Q: The target is the C-terminal domain of an ATP synthase alpha subunit, from metagenomes, and the binder is a nanobody.

Target: MSVEEQIAILYCGTEGLLADVPLEKVSTFEKNFLQTLELNHRTDVLDKLKNGVINDDVTKIMETVAADTIKQL

Starting nanobody: EVQLVESGGGLVQPGGSLRLSCAASGRTSSIAVMAWFRQAPGQEREFVAGIFIRDGSTLYADSVRGRFTNSRDNSKNTLYLQMNSLRAEDTAVYYCAALTIRYDSSTGERRVELYWGQGTLVTVSS

Structure prediction before any mutation:
């Protein structure tokens, strides 16, 4: 797991985005969430996280992807 | 705006223990997560352990679970990593990181920033 991927997961935890995710599904959420970010949001989320740039655009995408990922669990 | 200083690295034998410290200063009230990462020669930086400031809950990489303990001194904004049962593969530069979150009242935007310390070297060798 890269630094930018771990930062994305920590953001989800600190903002309570996983509150409704059962403990046994947390690892599946993490895998699917990060896969979506890598495939669809490398430049507008992950690369920005790697460079320390975390503005509202970045966080809103992460929140949206997290919500969509939770729906598909 | 947040400064992180690691200490406590050194040379230790396999099976030994070390305790790392990370002192945070500056605008520390905005810190939401404090974490340890490490980087071995020729490898990418990897997560080791983190602690959520609001509730004190902790996360660990699988490779260190049961051997490393993350803790925090609430009064000093200091993060500790107790490393037990050290192995040669634990040799790395250990970095402290802080994720800050604050609200910019002028724009209504949430600002999230990532801060790193300079690193402290841990060598596990006989």
């Amino acid at each position: 797991m890269s630094v930018e991927e771990q930062i994305a997961i920590l953001y989800c935890g600190t903002e309570g985005l996983l509150a409704d995710v059962p403990l046994e599904k947390v690892s599946t959420f993490e895998k699917n969430f990060l896969q979506t970010l890598e495939l669809n949001h490398r430049t507008d989320v992950l690369d920005k996280l790697k460079n320390g740039v975390i503005n509202d655009d970045v966080t809103k995408i992460m929140e949206t992807v997290a919500a969509d990922t939770i729906k598909q669990l | 705006e947040v400064q992180l200083v690691e200490s406590g690295g050194g040379l230790v034998q396999p099976g030994g223990s070390l305790r790392l410290s990370c002192a945070a200063s500056g605008r520390t009230s905005s810190i939401a997560v404090m974490a340890w990462f490490r980087q071995a020669p020729g490898q990418e930086r990897e997560f080791v352990a983190g602690i959520f400031i609001r509730d004190g809950s902790t996360l660990y990489a699988d490779s260190v679970r049961g051997r490393f303990t993350n803790s925090r001194d609430n009064s000093k904004n200091t993060l500790y990593l107790q490393m037990n049962s050290l192995r040669a593969e634990d040799t790395a530069v250990y970095y402290c990181a802080a994720l800050t979150i604050r609200y910019d009242s002028s724009t209504g935007e949430r600002r999230v920033e990532l801060y790193w310390g300079q690193g402290t070297l841990v060598t596990v060798s006989s």

What is the site like?

A: It is mostly helical. The target offers hydrophobic V3, I7, L10 and loop residue I54, polar Q6, Y11 and T14, and acidic E15, D56 and E63. Numbering runs sequentially along each chain, not by an antibody scheme. Every structure and binding outcome here is computed, not measured.

Q: Take A32R+R110D. In the binder's CDR1, A32 grazes target T14. In CDR3, R110 forms salt bridges with target E15 and E63 and hydrogen bonds with Y11 and D56. Is this mutant predicted to bind worse than the parent sequence?

A: Yes, worse, with no reliable pose. Aspartate probably repels the acids that arginine pairs with, though A32R may contribute.

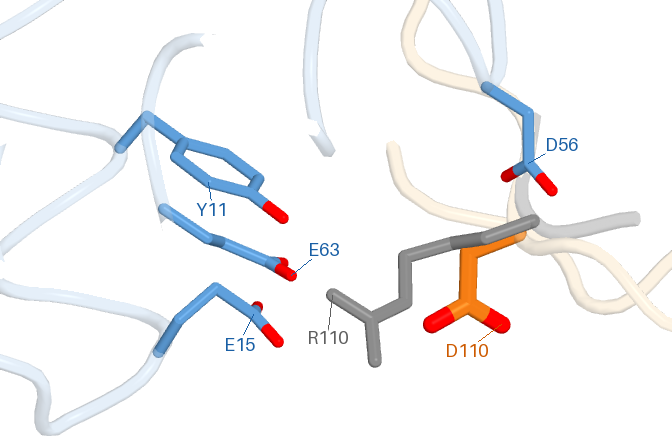
R110D laid onto the earlier pose near target Y11, E15, D56 and E63, with the old side chain gray, the new one orange and target residues blue. Dashes in these pictures mark polar contacts in a single prediction; the text follows the consensus of the predictions, so the two can differ.

Q: E109K+R110Y replaces that arginine and its CDR3 neighbor E109, which rests against target D56. Would it be worth keeping?

A: No, predicted binding declines, and the placement is uncertain. Tyrosine cannot form salt bridges, which may outweigh anything lysine offers.

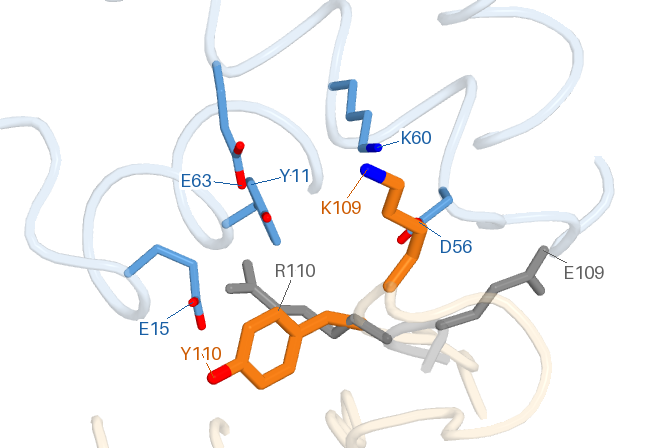
E109K+R110Y laid onto the earlier pose near target Y11, E15, D56 and E63.

Q: In CDR3, L99 brushes target I7, Y11 and I54, while V112 lies against I54 and shares a backbone hydrogen bond with it. Does L99Y+V112W make a weaker binder?

A: Yes, weaker in the prediction, with no dependable pose. Either large ring could crowd this hydrophobic patch.

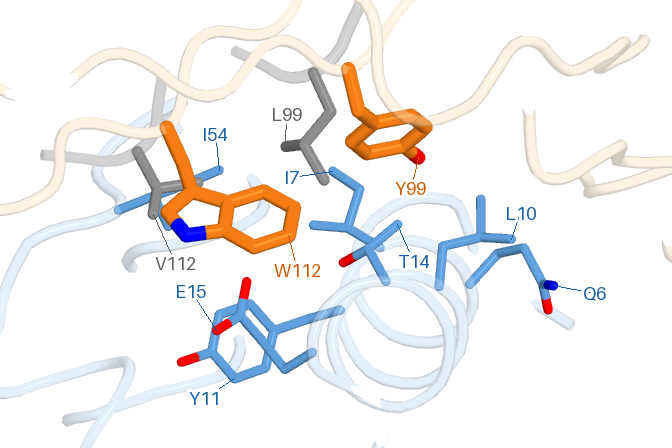
L99Y+V112W near target I7, Y11 and I54.

Q: A32Q+E109Y changes the residues beside target T14 and D56. Is it an improvement?

A: No, a predicted regression. Both side chains grow, but without a trustworthy pose the cause stays open.

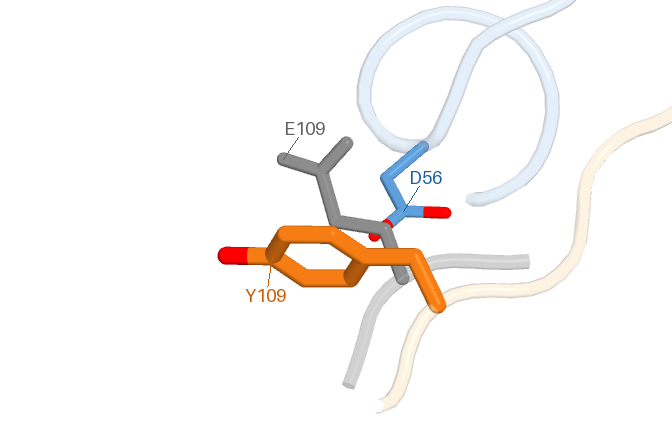
E109Y beside target D56.

Q: F52, in CDR2, covers target L10, G13 and T14. Is F52H+V112F, which also changes the valine against I54, worse than the parent sequence?

A: Yes, it is predicted to be worse, and its position is unresolved. Histidine may cover the helix less well, or phenylalanine may be too bulky beside I54.

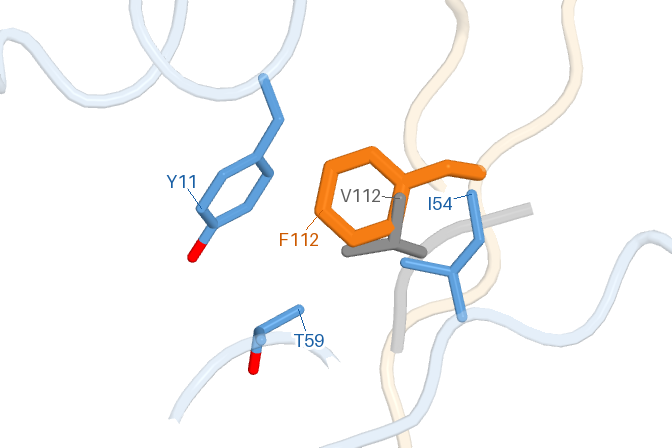
V112F near target Y11, I54 and T59.

Q: F52L+E109N alters that ring and the acid next to target D56. Is it worth adopting?

A: No, computed binding falls, with no clear pose. Leucine is hydrophobic but lacks a flat face, a possible cost that cannot be separated from E109N.

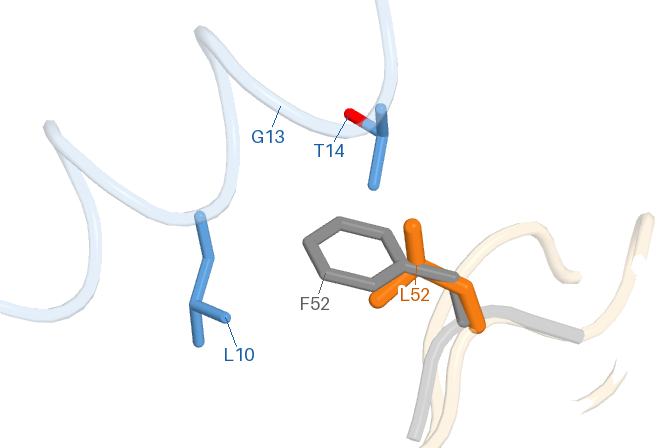
F52L near target L10, G13 and T14.

Q: V33, in CDR1, touches target L10, as F52 does. Does V33A+F52N weaken binding?

A: Yes, the prediction is weaker and the pose unreliable. Both edits remove hydrophobic surface, probably leaving L10 less covered.

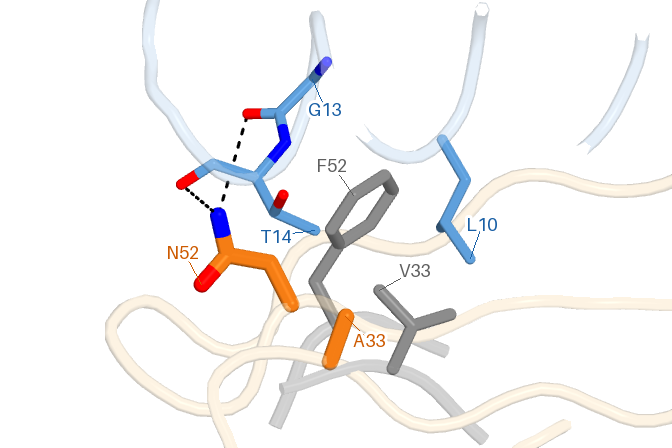
V33A+F52N near target L10, G13 and T14.

Q: Does F52Q alone, replacing the ring over target L10, G13 and T14, improve binding?

A: No, it is a modelled step back, with no settled pose. This single edit shows that the position matters. Target G13 has no side chain, so it likely leaves a shallow surface that suits a ring better than a flexible amide.

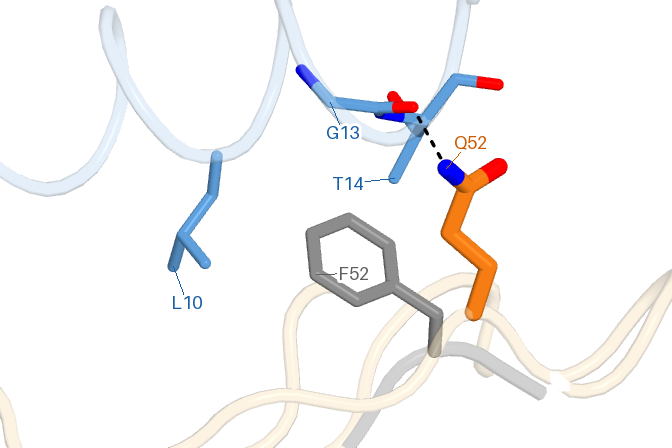
F52Q near target L10, G13 and T14.

Q: F52N+I101T changes that ring and CDR3's I101, which lightly touches target T14 and E15. Is it worse than the parent sequence?

A: Yes, computed to be worse, with no credible placement. Losing the ring is a plausible cause, though I101T may add to it.

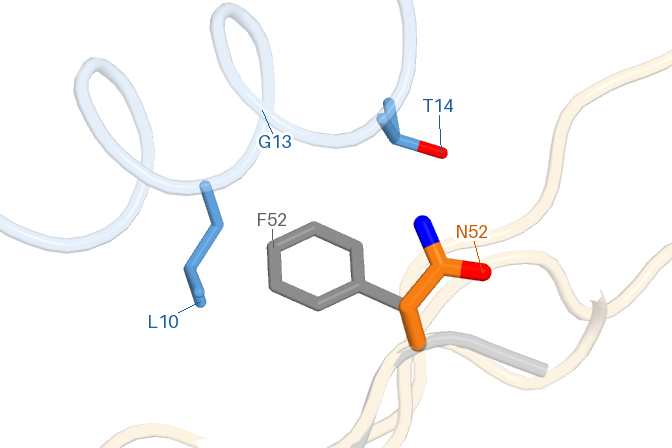
F52N laid onto the earlier pose near target L10, G13 and T14.

Q: E109Y+V112L changes the contacts with target D56 and I54. Would it be worth keeping?

A: No, binding is expected to decline, and the pose is doubtful. Every mutant enlarging V112 has fared worse, suggesting limited room, but each carries another edit.

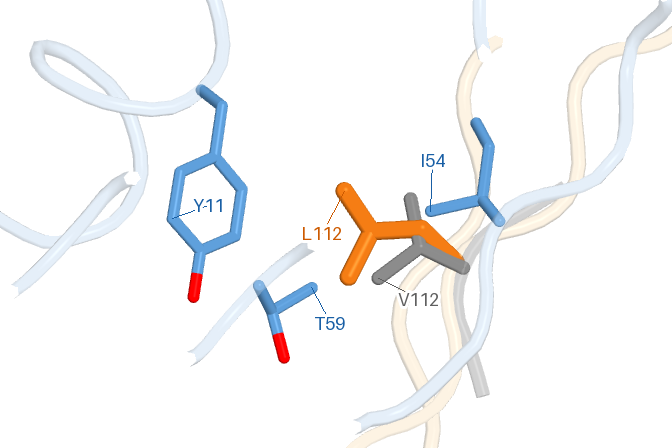
V112L near target Y11, I54 and T59.

Q: F52Y adds a hydroxyl to the ring over target L10, G13 and T14. Does that make a weaker binder?

A: Not weaker; it is predicted to be stronger, and it becomes the parent sequence. Tyrosine touches the same residues, apparently preserving the flat fit. The contacts do not explain the gain.

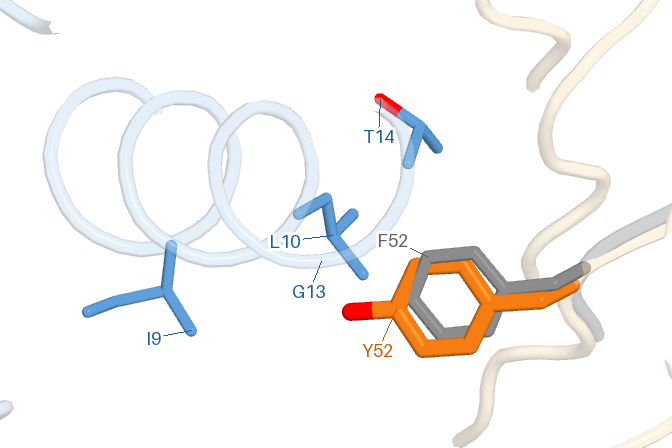
F52Y near target I9, L10, G13 and T14.

Q: In this parent sequence, CDR3's Y103 hydrogen bonds to target E15. Is Y103L an improvement?

A: No, a large predicted regression, with no reliable pose. Leucine cannot donate that hydrogen bond, so the hydroxyl, and perhaps the ring, seems important.

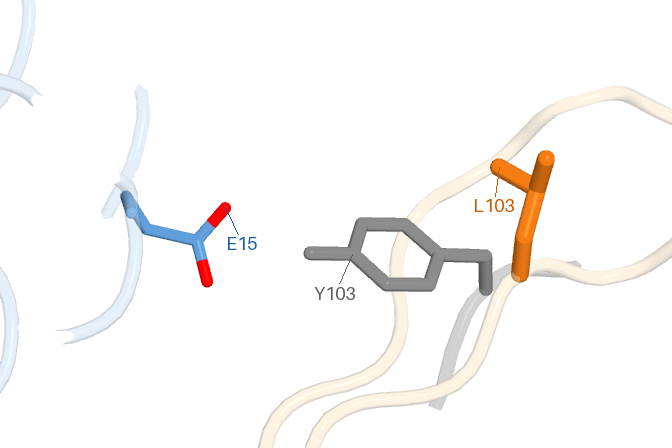
Y103L beside target E15.

Q: V33 now touches target L10 and T14, and R110 still pairs with E15 and E63. Is V33P+R110G worse than the parent sequence?

A: Yes, far worse in the prediction, and its placement is unclear. Glycine gives up the salt bridges, and proline may distort CDR1. Either could be responsible.

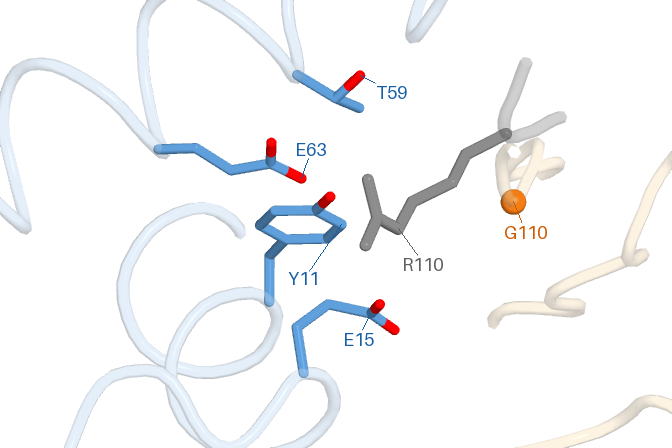
R110G laid onto the earlier pose near target Y11, E15 and E63.

Q: Y52H swaps the tyrosine over target L10, G13 and T14 for histidine. Is it worth adopting?

A: No, computed binding drops sharply, with no dependable pose. Aromaticity alone seems insufficient, since histidine's ring is smaller and more polar.

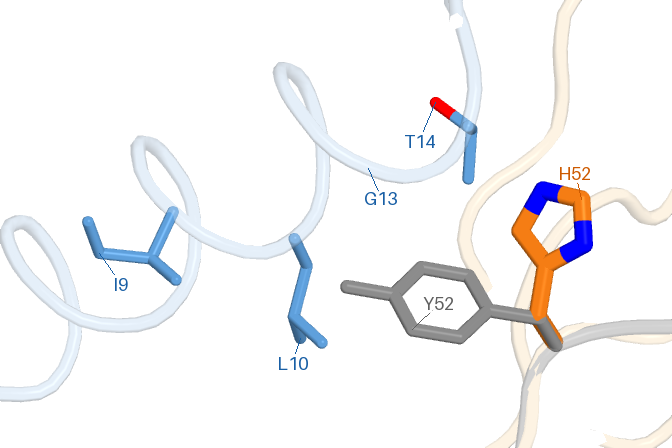
Y52H near target I9, L10, G13 and T14.

Q: A32 now sits against target T14. Does A32P weaken binding?

A: Yes, it is predicted to be weaker. Proline still touches T14, so the contacts offer no explanation. Its rigid backbone might strain CDR1.

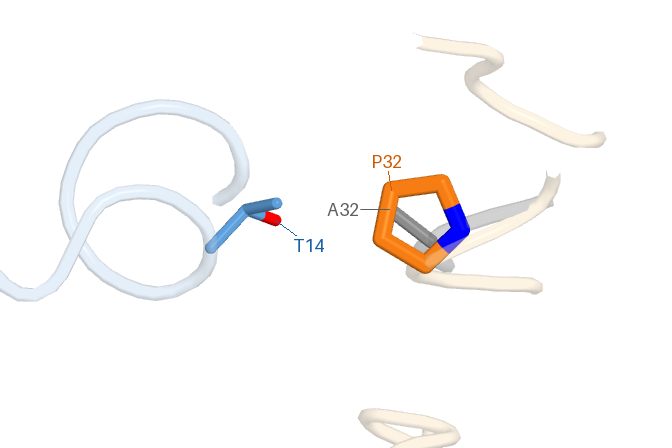
A32P beside target T14.

Q: Does Y52S, putting serine at the contact with target L10, G13 and T14, improve binding?

A: No, it is a large modelled setback, with no convincing pose. Serine keeps a hydroxyl, but probably cannot cover the helix without the ring.

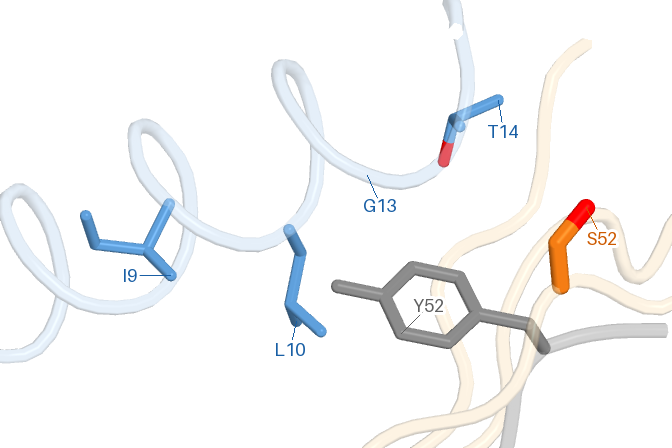
Y52S near target I9, L10, G13 and T14.

Q: A35, in CDR1, makes no consistent target contact, and E109 sits close to the like-charged target D56. Is A35V+E109K worse than the parent sequence?

A: No, it is predicted to be better, and both edits carry forward. K109 forms a salt bridge with D56, and V35 just reaches target L10. Binder F47 gains a backbone hydrogen bond with target M1 and binder I101 settles against E15, while V33 loses T14. Turning repulsion into attraction plausibly helps, though neither edit is isolated. The earlier loss with E109K may therefore reflect its partner, R110Y.

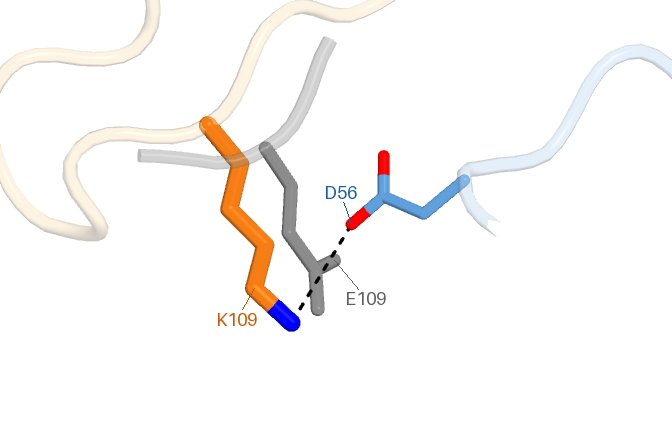
E109K beside target D56.

Q: R110 hydrogen bonds to target Y11 and forms salt bridges with E15 and E63. Would R110K be worth keeping?

A: Yes, predicted binding improves, and it is kept. Lysine preserves all those interactions, and binder V33 regains target T14. Positive charge seems to be the requirement here. Lysine's smaller tip may let the binder settle better, though its own contacts do not explain the advantage.

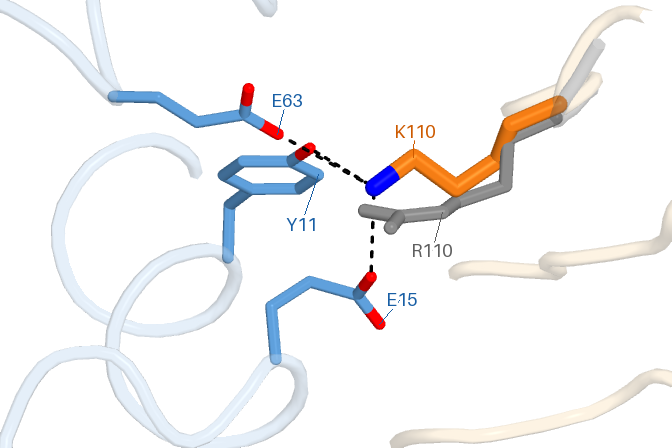
R110K near target Y11, E15 and E63.

Q: Which design comes out best overall?

A: The one carrying A35V+F52Y+E109K+R110K. It is predicted to bind far better than the start, with a confidently modelled interface.

Final nanobody: EVQLVESGGGLVQPGGSLRLSCAASGRTSSIAVMVWFRQAPGQEREFVAGIYIRDGSTLYADSVRGRFTNSRDNSKNTLYLQMNSLRAEDTAVYYCAALTIRYDSSTGKKRVELYWGQGTLVTVSS

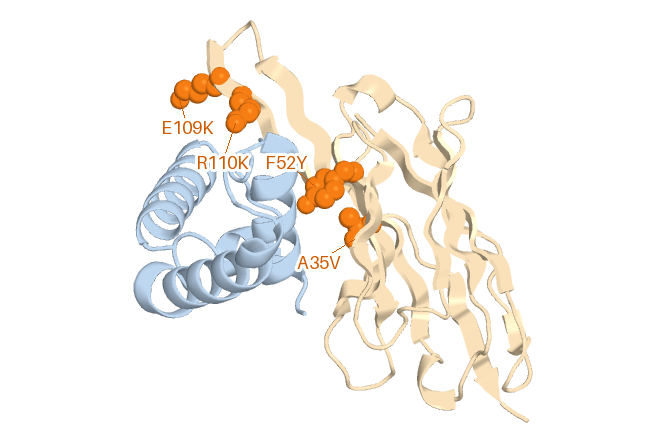
The final complex, with the target pale blue, the binder pale orange and the side chains that differ from the start as orange spheres.

Q: What does this target want from a binder?

A: The predictions favor a large six-membered aromatic ring at binder position 52, preferably tyrosine, over target L10, G13 and T14. They favor a positive charge at 110, lysine over arginine, facing target E15 and E63. Lysine at 109 and valine at 35 help as a pair, although the salt bridge to target D56 is not a steady feature of the final model. Y103 is worth retaining, with the same caveat for its bond to target E15.

Compact hydrophobic residues line the rest: binder V33 and V35 on target L10, V112 on I54 and L114 on I7. The framework's F37, R45, F47 and W116 cover target V3 and Q6, but no mutant tests them.

The predictions disfavor smaller or non-aromatic residues at 52, leucine at 103 and proline at 32. On the weaker evidence of paired edits, they also disfavor removing the positive charge at 110 or adding bulk at 112.